# Editing a minibinder against a YbaK/EbsC family protein

This site on a YbaK/EbsC family protein from Bacteroidaceae asks a binder to satisfy the backbone of an exposed strand while accommodating the nonpolar and charged side chains around it. Any polar group it buries gives up water and needs a new partner. All structures and outcomes here are computed rather than measured, so the predicted effects on binding may be mistaken.

Target sequence: MEPPYKLILEKLEELEIPILKAFHEPIMTVEDGESVAQALNVRPSKCVLASSRKREFVLIMADGKRQLPLKKISEQIGCSRLSFASSDDLKKMLNTMAGAVSPLGLMFDCDKKVSFVIDKSILNQQYVLCHPNENSSTLKIKTLDLLNRFLPGIDHPDYITFE

Starting binder, 88 residues: QASAAAASDFRNAVVIRDEDLNVVIVLRVGKNMSPRDLEIWKELFKDSNFVAYLIRKAEKLEEKGVSPADIARAAREVIQKAIKKKKQ

Initially, the binder's N22, V24 and V26 form backbone hydrogen bonds with the target's K21 and F23. Its P68 nestles among the target's Y5, F23, E134, S136 and S137, while its R28, E62 and R76 form salt bridges with the target's D32, K21 and E25, respectively. Each variant is compared with the incumbent, the best design so far.

## R17A/V26I

Between the incumbent and the R17A/V26I variant, neither is predicted to be the better binder. On the binder's third strand, I26 keeps its backbone bond and extends its reach from the target's A39 to V36 and L40. However, A17 gives up the target's L20, and the binder's R28 trades contacts with the target's E25 and P26 for a hydrogen bond to S35. Gains and losses may cancel, and the starting design stays.

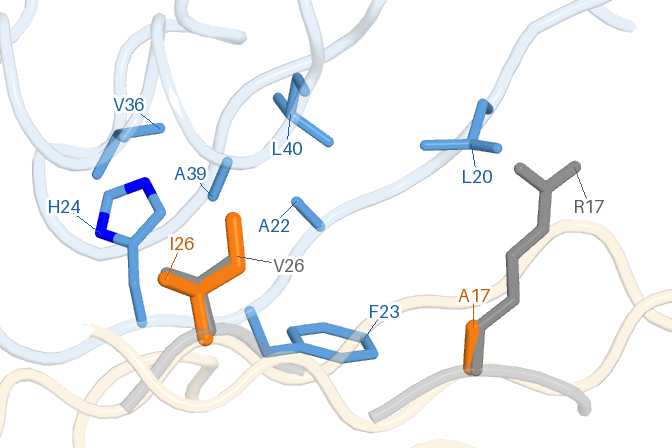
V26I and R17A, with old side chains in gray, new ones in orange and target residues including L20, V36, A39 and L40 in blue. Throughout, dashed lines are the polar contacts of just the one model drawn; some don't hold up in repeat predictions, and the text doesn't count them.

## R28K/V66K

If the binder undergoes R28K/V66K, its complex is predicted to form more readily. K28 keeps the salt bridge to the target's D32 but sheds arginine's contacts with E25 and P26. In a binder loop, V66 only grazes the target's Y5, whereas K66 hydrogen-bonds to it through backbone. Better seating of that loop could explain the gain, though neither edit is isolated. Both are carried forward.

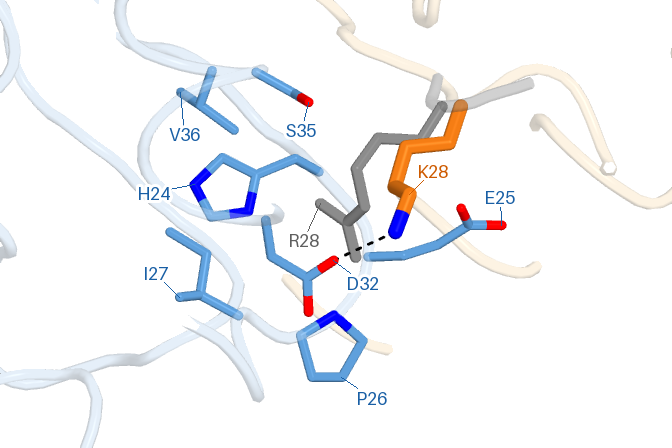
R28K near the target's E25, P26 and D32.

## K66R/R76H

With K66R/R76H included, the binder is expected to underperform the incumbent by a wide margin. R66 preserves the backbone bond to the target's Y5. On the binder's third helix, H76 loses the salt bridge to the target's E25, and A72 also loses contact with that glutamate. Histidine is shorter than arginine and mostly uncharged, making the lost pairing the likelier cause. Both edits are dropped.

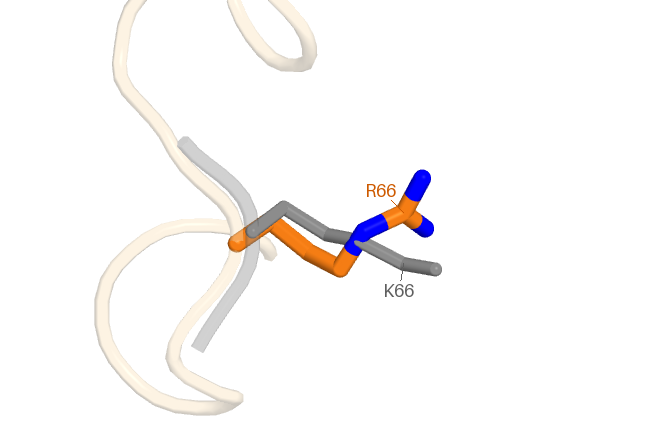
K66R, with no target residue close enough to draw.

## A13F/V23I

A13F/V23I is predicted to be favorable for binding. On the binder's second strand, A13 has no lasting partner, but F13 lies against S35, Q38 and A39 of a target helix. I23 retains valine's contact with the target's F23, while the binder's E62 loses its packing against K21 and F23. Covering more helix surface with an aromatic ring plausibly helps, although the extra carbon at 23 may contribute. This variant becomes the incumbent.

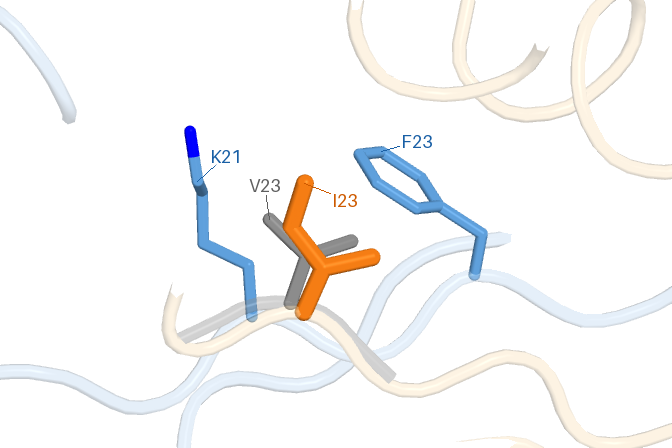
V23I beside the target's K21 and F23.

## R17K/K28R

R17K/K28R leaves the binder's modelled hold on the target about as it was. K17 loses arginine's hydrogen bond to the backbone of the target's A39. The restored R28 keeps the salt bridge to the target's D32 and also rests against it, and the binder's E62 regains packing with the target's K21. Either positive residue seems to serve at 28, hinting that V66K drove the earlier gain. The incumbent stays.

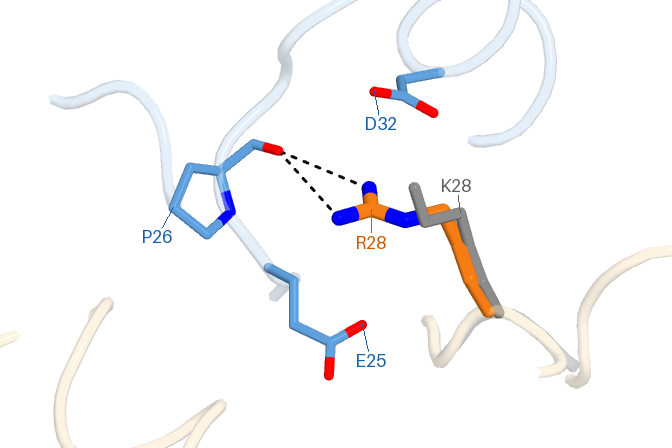
K28R with the target's E25, P26 and D32.

## A69T/I71V

In silico, the A69T/I71V variant's affinity is on par with the incumbent's. On the binder's third helix, A69 skims the target's E134 and S136, whereas T69 hydrogen-bonds to S136. The smaller V71 still reaches the target's F23. The new bond may merely replace one to water, and neither edit is kept.

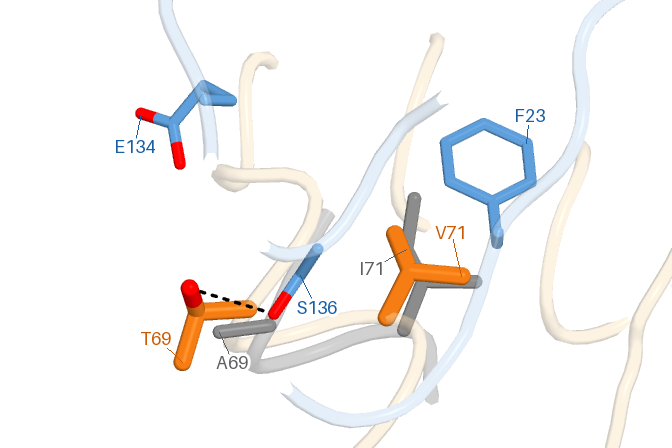
A69T and I71V near the target's F23, E134 and S136.

## R17K/A69V

The predictions favor neither the R17K/A69V variant nor the incumbent as a binder. K17 again forfeits the bond to the target's A39, while V69 settles against the target's P26 and S136. Nonpolar contact at 69 appears no more useful than a hydrogen bond, so the incumbent stands.

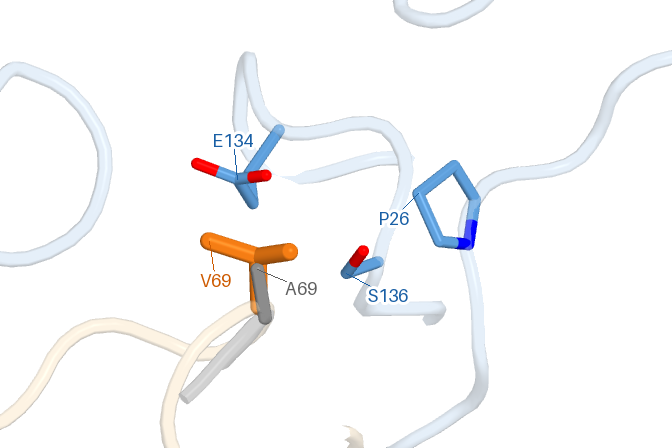
A69V beside the target's P26, E134 and S136.

## F10S/L27K

Once the binder undergoes F10S/L27K, its complex is expected to form far less readily. F10, on the binder's first strand, rests against the target's Q38, which S10 scarcely reaches. K27 gains a salt bridge to the target's E25, which leucine only brushes, but the binder's V24 and A72 lose the target's L40 and E25, respectively. Removing two large hydrophobic side chains may disturb the binder's own packing more than a salt bridge can repay. Both edits are discarded.

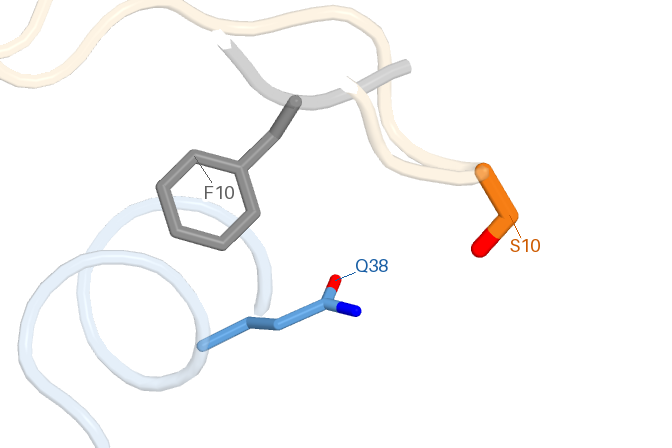
F10S and the target's Q38, with the old binder laid onto the new pose.

## K28E/E62A

As long as it carries K28E/E62A, the binder is predicted to fall far behind the incumbent. E28 loses the salt bridge to the target's D32 and brings a negative charge near that aspartate and E25. A62, on the binder's second helix, cannot pair with the target's K21. Broken charge pairs and possible repulsion fit the loss, but each edit's share is unknown. Neither is kept.

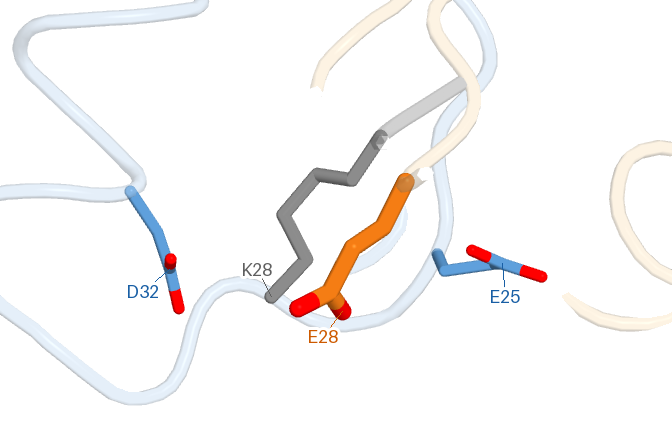
K28E near the target's E25 and D32.

## N22P/E62D

N22P/E62D is computed to favor binding. P22 gives up asparagine's contact with the target's L20 but keeps the backbone bond to K21, which proline can accept through its carbonyl. The shorter D62 maintains the salt bridge to the target's K21 and adds contact with F23, while the binder's I23 now meets K21. Proline may stiffen the loop entering the paired strand, and aspartate may fit more snugly. Both edits join the incumbent.

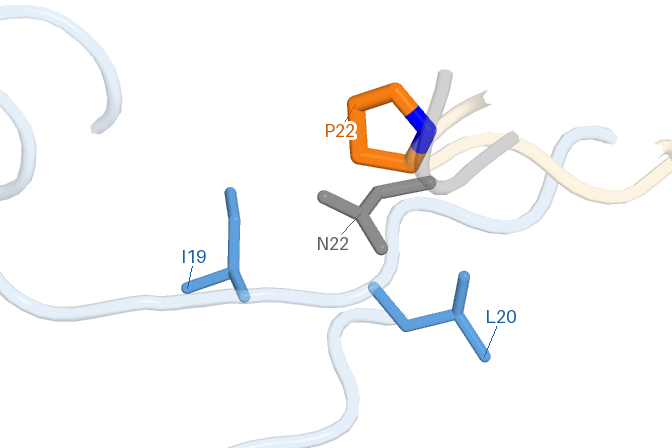
N22P beside the target's I19 and L20.

## F10V/L27G

F10V/L27G leaves the predicted hold on the target far looser. V10 fails to reach the target's Q38, and G27 loses leucine's faint contact with E25. The binder's I23 and A72 also disengage from the target's K21 and E25, respectively. Glycine generally weakens strands, so poorer structural support may compound the missing ring. The incumbent remains.

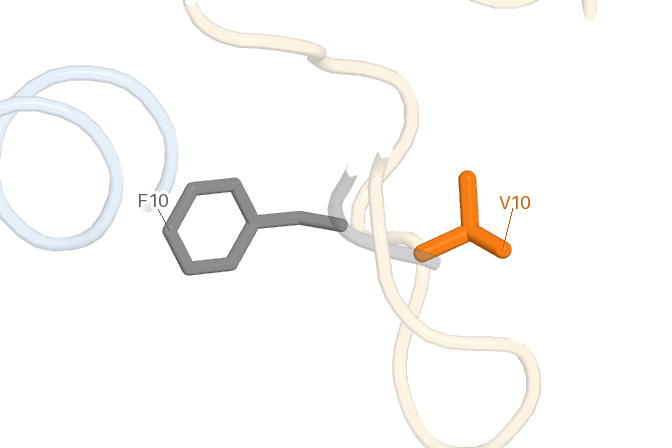
F10V, with the old binder laid onto the new pose and no target residue near enough to draw.

## V26I/A69R

In silico, V26I/A69R has about the same affinity as the incumbent. I26 again adds the target's V36 and L40, while R69 lies against the target's P26 and hydrogen-bonds to N135. The contacts do not explain why these additions bring no benefit. Neither edit is retained.

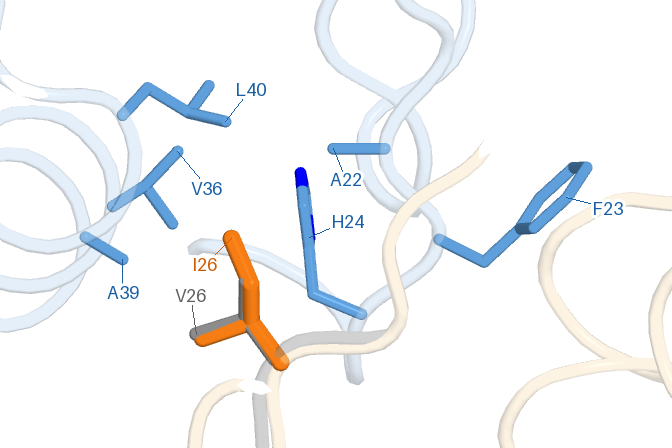
V26I among target residues including F23, V36, A39 and L40.

## F10V/R76Q

Of the incumbent and the F10V/R76Q variant, the incumbent is predicted to bind better, and it stays. V10 again misses the target's Q38. Q76 replaces the salt bridge to the target's E25 with a hydrogen bond, and the binder's A72 loses E25. The decline is milder than with F10V/L27G, suggesting that glycine at 27 costs more than glutamine at 76.

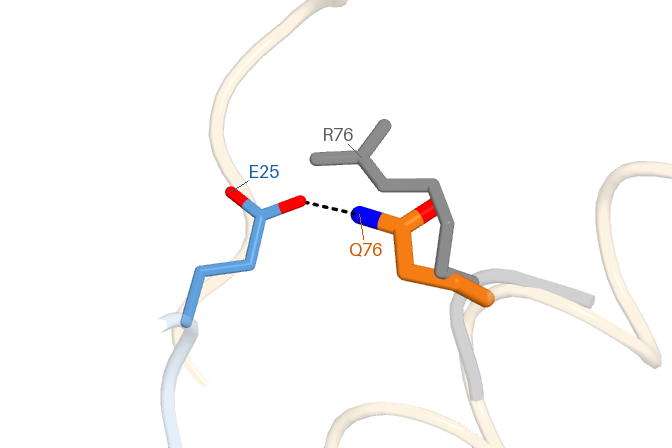
R76Q beside the target's E25.

## L21Y/A69L

With L21Y/A69L, the complex is expected to form about as readily as before. Binder loop residue 21 only brushes the target's L20, whether leucine or tyrosine. L69 gains the target's P26, but the binder's I23 and S67 lose the target's K21 and Y5, respectively. These small exchanges may balance, and the incumbent is unchanged.

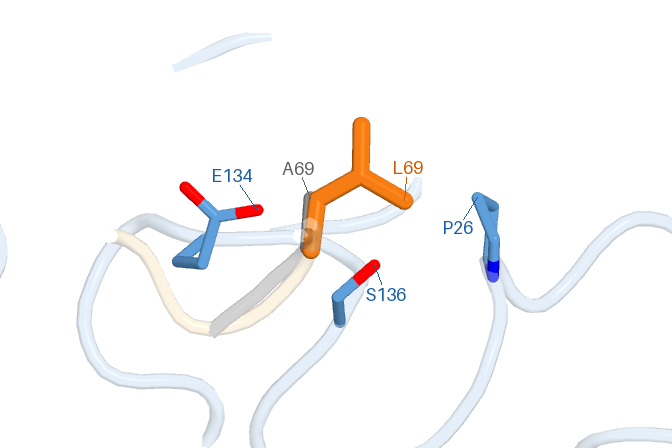
A69L near the target's P26, E134 and S136.

## R17A/I25V

A binder carrying R17A/I25V is predicted to track the incumbent closely. A17 again relinquishes the target's L20, while binder strand residue 25 makes only glancing contact with the target's F23 in either form. Both side chains seem peripheral to the interface, and the edits are left out.

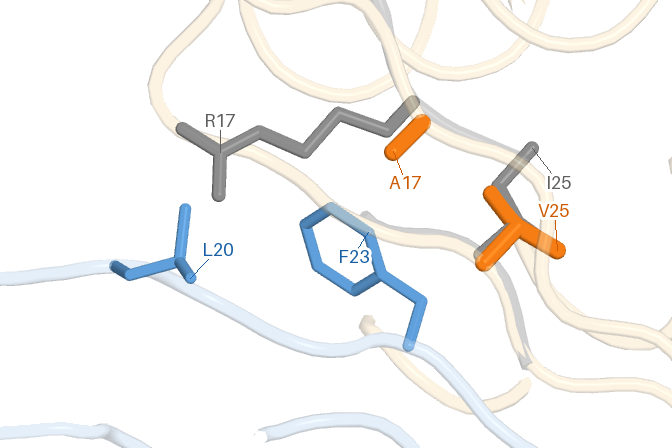
I25V and R17A with the target's L20 and F23.

## What the predictions favor

The best design combines A13F/N22P/V23I/R28K/E62D/V66K. It is predicted to bind far better than the start, with a confidently modelled interface.

Final sequence: QASAAAASDFRNFVVIRDEDLPIVIVLKVGKNMSPRDLEIWKELFKDSNFVAYLIRKAEKLDEKGKSPADIARAAREVIQKAIKKKKQ

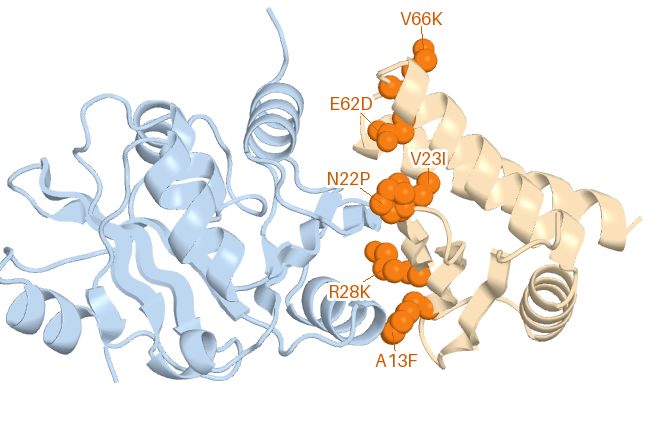
The final complex, with the target in pale blue, the binder in pale orange and side chains that differ from the start as orange spheres.

The predictions favor preserving the backbone pairing of binder positions 22, 24 and 26 with the target's K21 and F23, with proline suiting 22. Binder I23, P68 and I71 give the target's F23 nonpolar cover, and the loop at 65 and 66 forms backbone bonds with the target's K6 and Y5. Phenylalanines at binder positions 10 and 13 appear to suit the target helix around Q38.

Favored designs also match the surrounding charges, with lysine or arginine at binder position 28 for the target's D32, arginine at 76 for E25, and an acid at 62 for K21. Binder positions 17 and 69 seem tolerant, and extra contacts at 26 or 69 bring no evident gain. Although paired edits leave individual blame uncertain, the predictions argue against shrinking the binder's F10, replacing its L27 with lysine or glycine, or removing those complementary charges.